A tyrosine sits on a helix of our target, an intracellular protease of the PfpI family, with acidic and basic side chains for neighbours. Facing it is a helical minibinder of 73 residues. Every structure and outcome here is a computed prediction, plausible but never measured.

Target sequence: MSKRKIALFVEEVYNDLEFWYPYYRMKEAGFEVVVVGTGKQETFKSKFGMPVKPDVVSSAVKTEELAGVIIPGGYAPDKMRIDPAMLKIVQELFNDGKLVASICHAGWVLISAGVVKGKKATGCIMIKDDLVNAGAEYLDQEVVVDGNLITSRVPDDLPAFCQEILKNLA

Starting binder: QRYRELKTFDEMYDFARDNRDEVYRLYREARAAGANYGPASPLHLLAFLLDQLDENPGITRAELEEIYDRYRR

Here is the predicted structure of the unmutated complex.
């Protein structure tokens, strides 16, 4: 009876669509979405000012309880990538073969977690060189799937992004 | 470079708006060369401002300053 849990990261200046679309799409699919923040603030605001209060601080997350993580873009990834606890979540899920999904600038978190070397990946054009320098093979596609790593570029990619996420979790 | 002397939001905004192509060129050259910038870097902040202006053409200067302050925090 318990739903499988998916972590969804949040931080300041998160992209509204890249956060809320997966949030509701995963709930529609029967998952419990656990919103994970850094603990730097009680609430975080999107680019357009929509507040979110996380369900849990990253340091309190137990990855054995998670089926995966979804990392939305905006500029929130720049603050996520300096949180050692968020990086640990990504590393543990990746090493356990569980879903790791990122869109737009969220590839910065994957880079800092050290999970892109030798992998096929995509992201928004602003981080292409960062991904390449970290040892990823950058592909300009709406979704790139490499095992448990699923990456996309921009909000228009969200339907394809979530379709591949759900396929992975099936 | 002149962007390293910028101190205030107004200076950053005016520079980014007036030097768009130079900012993007410098930022991408630095990233291609392996620079790992963050919110404290003036060049990174200039690129951030340009991205917000492009992604939200209706954003006001006051709204942009609010996001800028939250991002740097």
């Amino acid at each position: 009876m318990s739903k499988r849990k998916i972590a969804l990261f949040v931080e300041e200046v998160y992209n509204d669509l890249e956060f809320w679309y997966p949030y509701y799409r995963m709930k529609e699919a029967g998952f419990e979405v656990v919103v994970v923040g850094t603990g730097k603030q009680e609430t975080f605001k999107s680019k357009f000012g929509m507040p979110v209060k996380p369900d849990v601080v990253s340091s309190a997350v137990k990855t054995e309880e998670l089926a995966g993580v979804i990392i939305p873009g905006g500029y929130a990834p720049d603050k996520m990538r300096i949180d050692p606890a968020m990086l640990k979540i990504v590393q543990e899920l990746f090493n356990d073969g569980k879903l790791v999904a990122s869109i737009c600038h969220a590839g910065w978190v994957l880079i800092s977690a050290g999970v892109v070397k030798g992998k096929k990946a995509t992201g928004c054009i602003m981080i292409k060189d960062d991904l390449v320098n970290a040892g990823a093979e950058y592909l300009d596609q709406e979704v790139v799937v490499d095992g448990n790593l699923i990456t996309s570029r921009v909000p228009d990619d969200l339907p394809a992004f979530c379709q591949e996420i759900l396929k992975n979790l099936a | 470079q002149r962007y390293r002397e910028l101190k205030t939001f107004d200076e950053m905004y005016d520079f980014a708006r007036d030097n768009r192509d130079e900012v993007y060129r410098l930022y991408r050259e630095a990233r291609a060369a392996g620079a790992n910038y963050g919110p404290a870097s003036p060049l990174h902040l200039l690129a951030f401002l340009l991205d917000q202006l492009d992604e939200n053409p209706g954003i006001t200067r006051a709204e942009l300053e609010e996001i800028y302050d939250r991002y740097r925090r």

That tyrosine is the target's Tyr75, and the binder's Phe48, Asp51 and Tyr71 gather around it. Each candidate edits the binder and is compared with the reference, the best design so far, beginning with this one.

## Candidate 1

Arg28Trp with Pro39Lys: probably a worse binder, by prediction. The binder's Arg28 grazes the target's Asp129, while its loop residue Pro39 rests against the target's Asp78. The variant has no reliable placement. Added bulk or a looser loop could be responsible, and both edits are dropped.

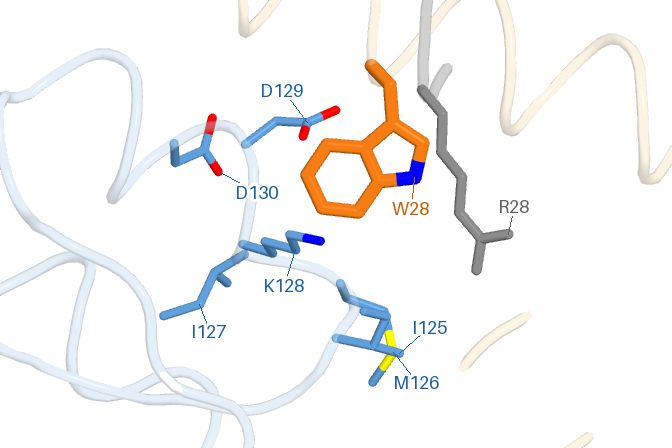
Arg28Trp, old side chain gray and new orange, with target residues Ile125 through Asp130 in blue. These views use one predicted model apiece and draw its polar contacts as dashes; the discussion ignores those that don't recur across predictions.

## Candidate 2

With Arg70Asp and Tyr71Phe, predicted engagement fades. The binder's Arg70 forms a salt bridge with the target's Glu12, and its Tyr71 hydrogen-bonds to the target's Asp78. Aspartate brings a like charge toward Glu12, and phenylalanine lacks the hydroxyl. Either could hurt, though the new pose is too uncertain to tell.

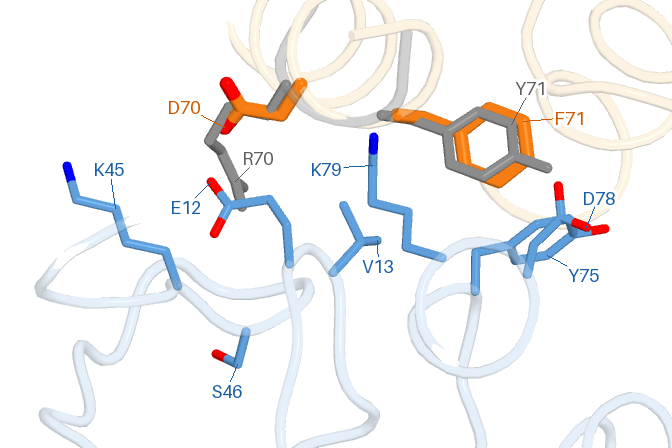
Arg70Asp and Tyr71Phe laid onto the earlier pose, near target Glu12, Tyr75 and Asp78.

## Candidate 3

The computed binding call for Tyr27Met with Asn56Phe is a loss. Binder Tyr27 brushes target Trp108 and Met126, and binder Asn56 leans on the target's own Phe48. Pairing two phenylalanines sounds attractive, but no dependable complex emerges, leaving the cause open.

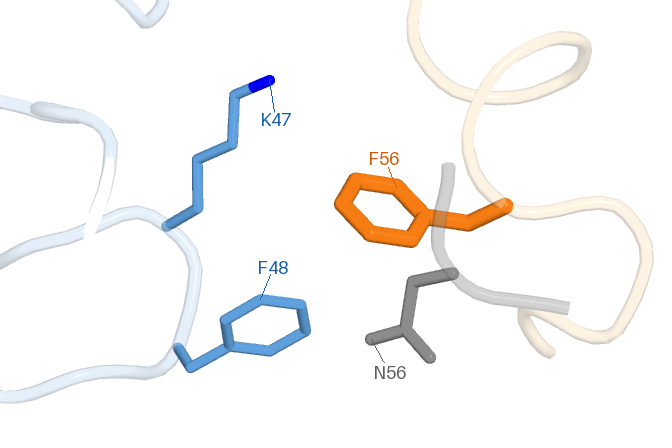
Asn56Phe beside target Lys47 and Phe48.

## Candidate 4

The short version for Tyr27Trp with Arg28Val: likely no change in predicted binding. Glancing contacts become firmer, with tryptophan against target Trp108 and valine against target Asp129, and binder Asp51 gains a hydrogen bond to target His105. However, binder His44 leaves Trp108 and binder Arg31 loses its backbone bond to target Asn133. The changes seem to cancel, and the reference stays.

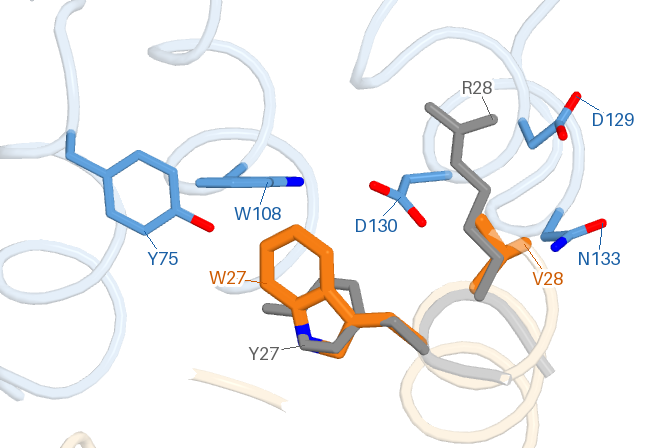
Tyr27Trp and Arg28Val near target Trp108 and Asp129, with the old binder laid onto the new pose.

## Candidate 5

If I had to sum up the prediction for Ala47Gln with Arg70Tyr in a word, it'd be worse. Binder Ala47 only skims target Tyr75, whereas Arg70 holds target Glu12 and the backbone of target Lys45 and Ser46. Losing that positive charge is a plausible cause, but the variant cannot be placed with confidence.

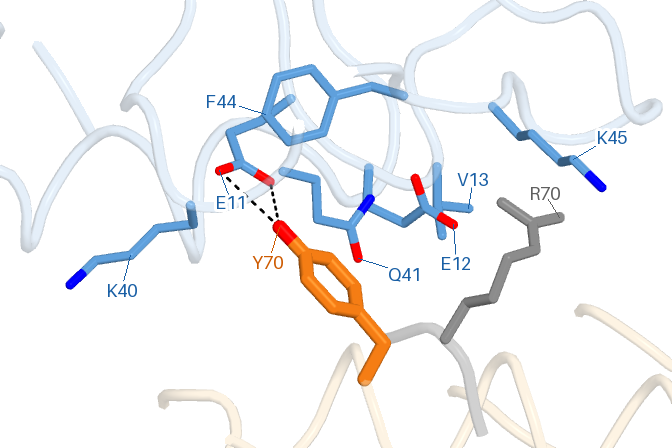
Arg70Tyr near target Glu12, Val13 and Lys45.

## Candidate 6

Arg28His with Arg72Met: a far better binder, by prediction. Where arginine hardly reaches target Asp129, histidine nestles against target Ile125 and Met126. Binder Tyr27 also gains a hydrogen bond to the Met126 backbone. Position 72 makes no lasting contact before or after, so a compact ring on this hydrophobic loop is the likelier explanation, though neither edit is tested alone. Both enter the reference.

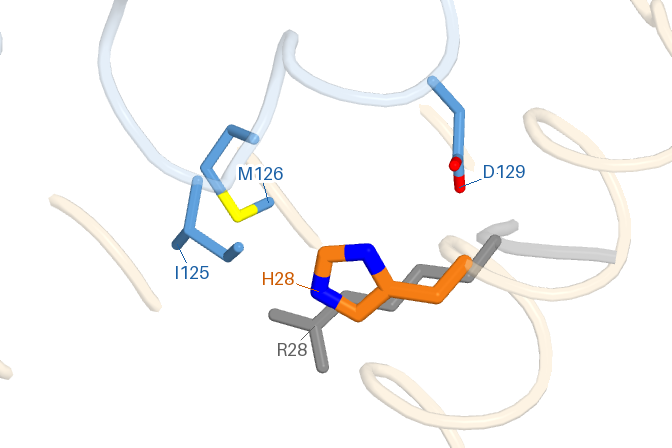
Arg28His beside target Ile125, Met126 and Asp129.

## Candidate 7

With Arg31Lys and Arg73His, modelled engagement fades sharply. The binder's Arg31 and Arg73 form salt bridges with the target's Asp130 and Glu12, respectively. Lysine keeps the charge without arginine's broad hydrogen-bonding head, and histidine is shorter and mostly neutral. With no trustworthy pose, either remains a suspect.

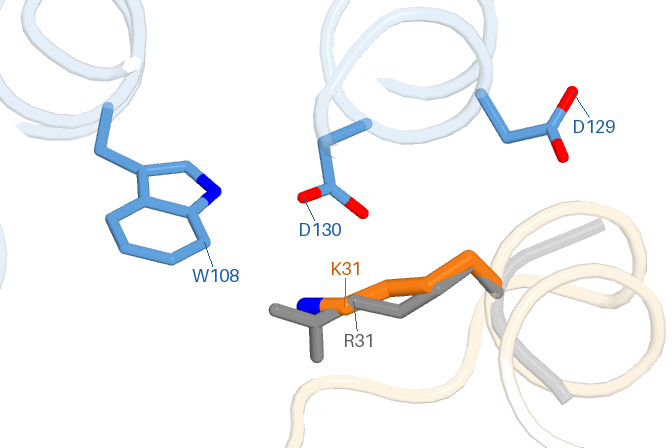
Arg31Lys laid onto the earlier pose, near target Trp108, Asp129 and Asp130.

## Candidate 8

The predicted binding call for Arg20Pro with Gln52Ile is a gain. Position 20 has no steady contact either way, and isoleucine touches target Lys47 more lightly than glutamine does. Binder Asp51 and Glu55 also lose packing against target Met126 and Lys47, respectively. The contacts don't explain the improvement, but both edits carry forward.

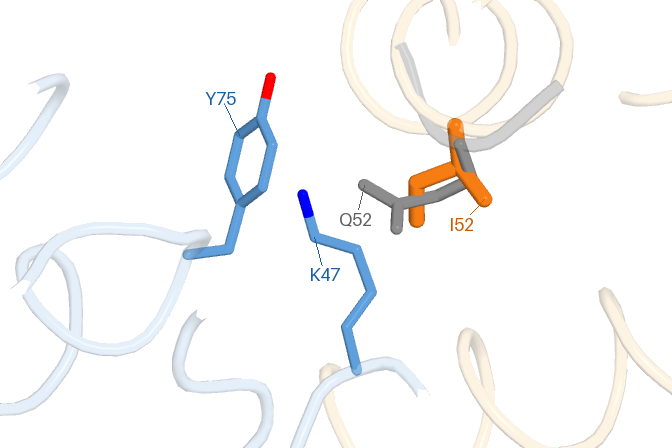
Gln52Ile near target Lys47 and Tyr75.

## Candidate 9

The short version for Tyr37Leu with Ala47Met: no expected change in binding. Position 37 stays off the interface. Methionine reaches target Met126 more fully than alanine does, but binder Tyr24 loses its hold on that same residue. It looks like an even trade, and neither edit is kept.

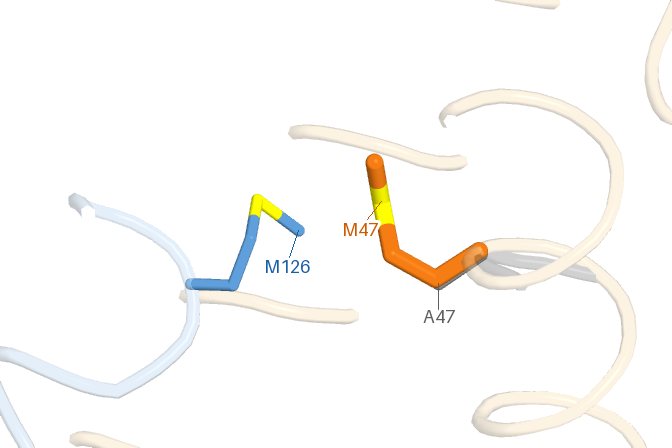
Ala47Met beside target Met126.

## Candidate 10

In a word, the prediction for Glu55Lys with Arg73His is worse. Reversing the charge at 55 removes a salt bridge to target Lys47, leaving only a faint touch on target His105. Histidine at 73 loses the backbone hydrogen bond to target Lys79. Both losses may contribute.

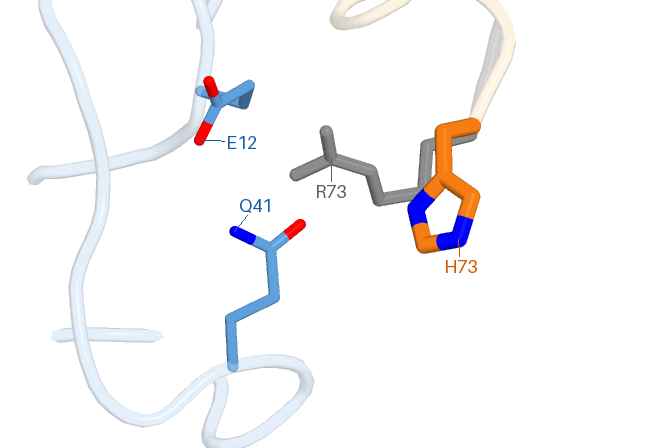
Arg73His near target Glu12 and Gln41.

## Candidate 11

Ala32Ser with Arg73Tyr: a far worse binder, by prediction. Serine, like alanine, merely grazes target Asp129 and Asn133. Tyrosine gives up the backbone hydrogen bond to target Lys79, which makes position 73 the stronger suspect without isolating it.

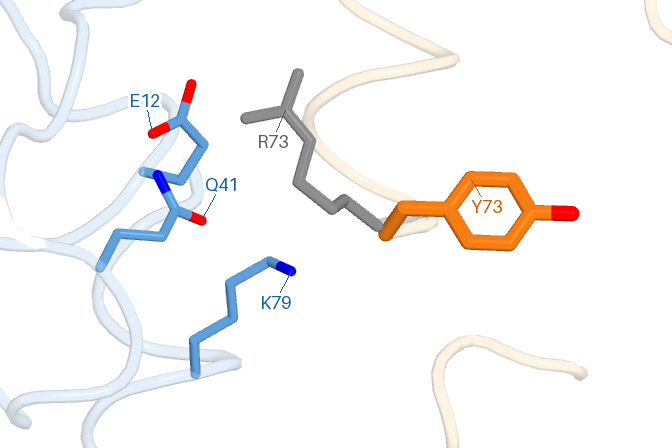
Arg73Tyr near target Glu12, Gln41 and Lys79.

## Candidate 12

With Arg70Glu and Tyr71Ile, predicted engagement falls steeply. An acid replaces the partner of target Glu12, and isoleucine offers neither the ring that meets target Tyr75 nor a hydroxyl for target Asp78. No convincing pose results, so repulsion and lost bonding remain inferences.

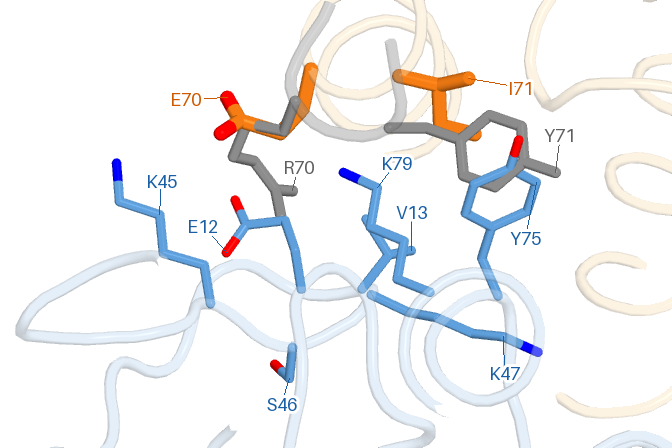
Arg70Glu and Tyr71Ile near target Glu12, Lys45, Tyr75 and Lys79.

## Candidate 13

The computed binding call for Glu55Asp with Tyr71Leu is a large loss. Aspartate preserves the salt bridge to target Lys47. Leucine still meets target Tyr75 and keeps the backbone bond to target Lys79, but loses hold of target Asp78. Binder Asp51 also loses its hydrogen bond to Tyr75, and binder His28 slips off target Ile125. This suggests that hydrophobic bulk alone is not enough at 71.

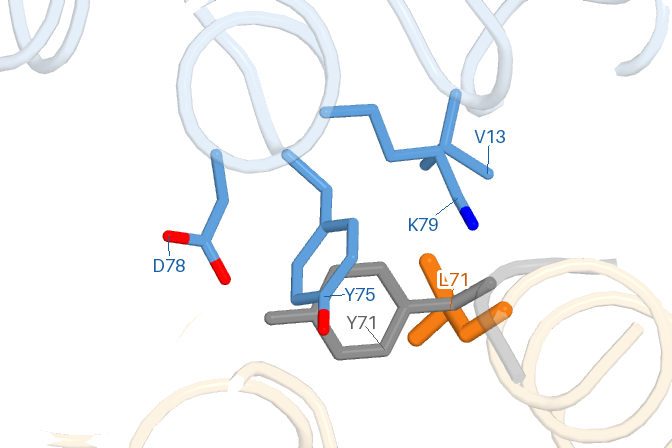
Tyr71Leu among target Val13, Tyr75, Asp78 and Lys79.

## Candidate 14

The short version for Tyr37Leu with Leu53Ala: better predicted binding. Neither position steadily touches the target, before or after. Yet binder Ile52 now settles against target Lys47 and Tyr75, and binder Asp51 regains target Met126. Perhaps a smaller residue at 53 lets their helix seat differently, though Tyr37Leu may contribute too. Both join the reference.

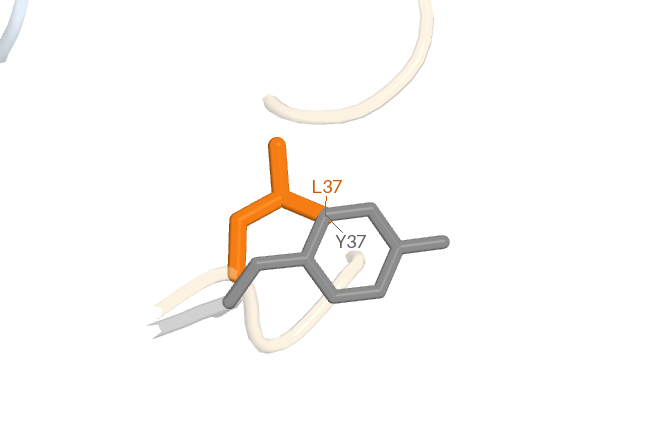
Tyr37Leu, with no target residue close enough to draw.

## Candidate 15

Summed up briefly, the forecast for Gly34Asn with Tyr71Glu is far worse. Binder Gly34 sits in a loop, just brushing target Asn133. Glutamate at 71 removes the ring beside target Tyr75 and would put an acid near target Asp78. That seems unfavorable, although the variant's position is unresolved.

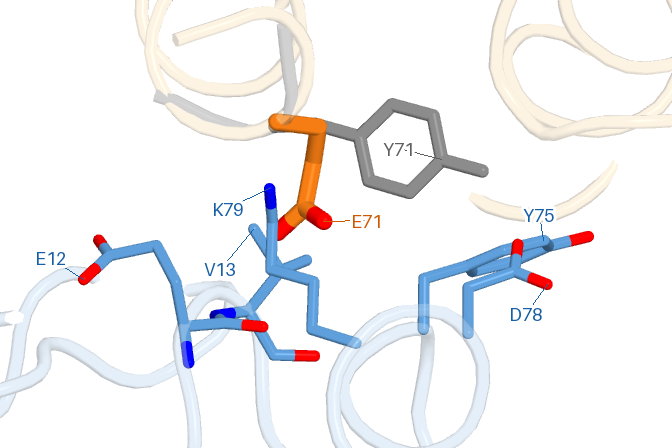
Tyr71Glu laid onto the earlier pose, near target Tyr75, Asp78 and Lys79.

## Candidate 16

His44Glu with Phe48Ser: a much poorer binder, by prediction. Binder His44 hydrogen-bonds to target Asp78 and lies against target Trp108, while binder Phe48 presses on target Tyr75. Glutamate may repel Asp78, and serine offers little packing surface. Without a reliable pose or separate edits, the blame cannot be divided.

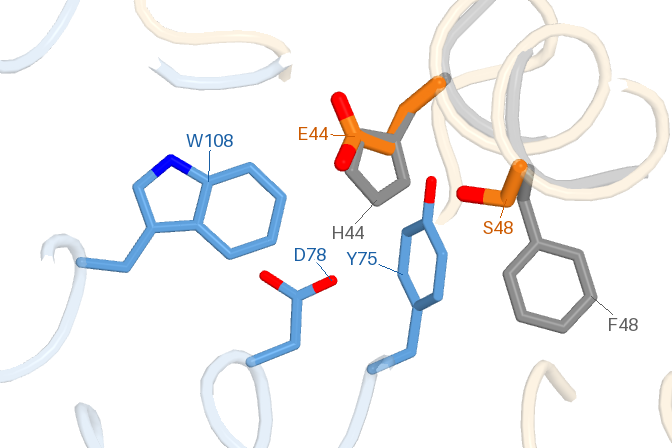
His44Glu and Phe48Ser laid onto the earlier pose, near target Tyr75, Asp78 and Trp108.

## What this target wants

The best design is candidate 14, predicted to bind far better than the start, with a confidently modelled interface. It carries Arg20Pro, Arg28His, Tyr37Leu, Gln52Ile, Leu53Ala and Arg72Met.

Final binder: QRYRELKTFDEMYDFARDNPDEVYRLYHEARAAGANLGPASPLHLLAFLLDIADENPGITRAELEEIYDRYMR

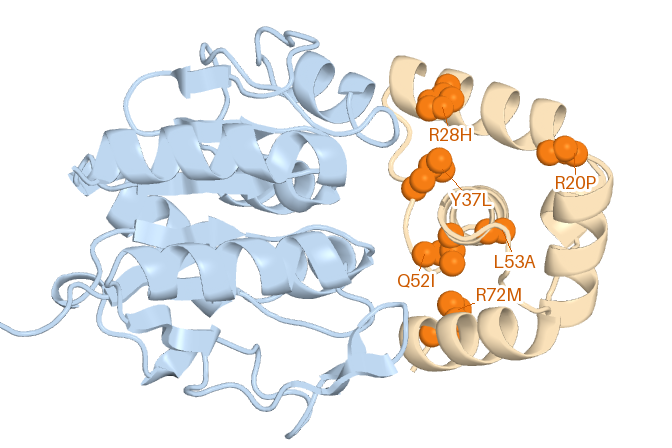
The final complex, target pale blue and binder pale orange, with side chains that differ from the start as orange spheres.

The predictions favor surrounding target Tyr75 with aromatic rings at binder positions 48 and 71, a hydrophobic Ile52 and a hydrogen-bonding Asp51. Target Asp78 is served by rings that can donate a hydrogen bond, the binder's His44 and Tyr71. At the target's Ile125 and Met126, the favored arrangement is a compact His28 supported by the binder's Tyr24 and Tyr27.

Around these contacts, the predictions favor complementary charge: binder Arg70 for target Glu12, binder Arg31 for target Asp130, and an acid at 55 for target Lys47. They also favor keeping binder Arg73, whose backbone bonds to target Lys79.

Because the edits come in pairs, advice on any one position is an inference. Still, the predictions argue against acids at 44, 70 or 71, a positive charge at 55, replacing the arginines at 31, 70 or 73, and stripping the ring from 48 or the ring or hydroxyl from 71.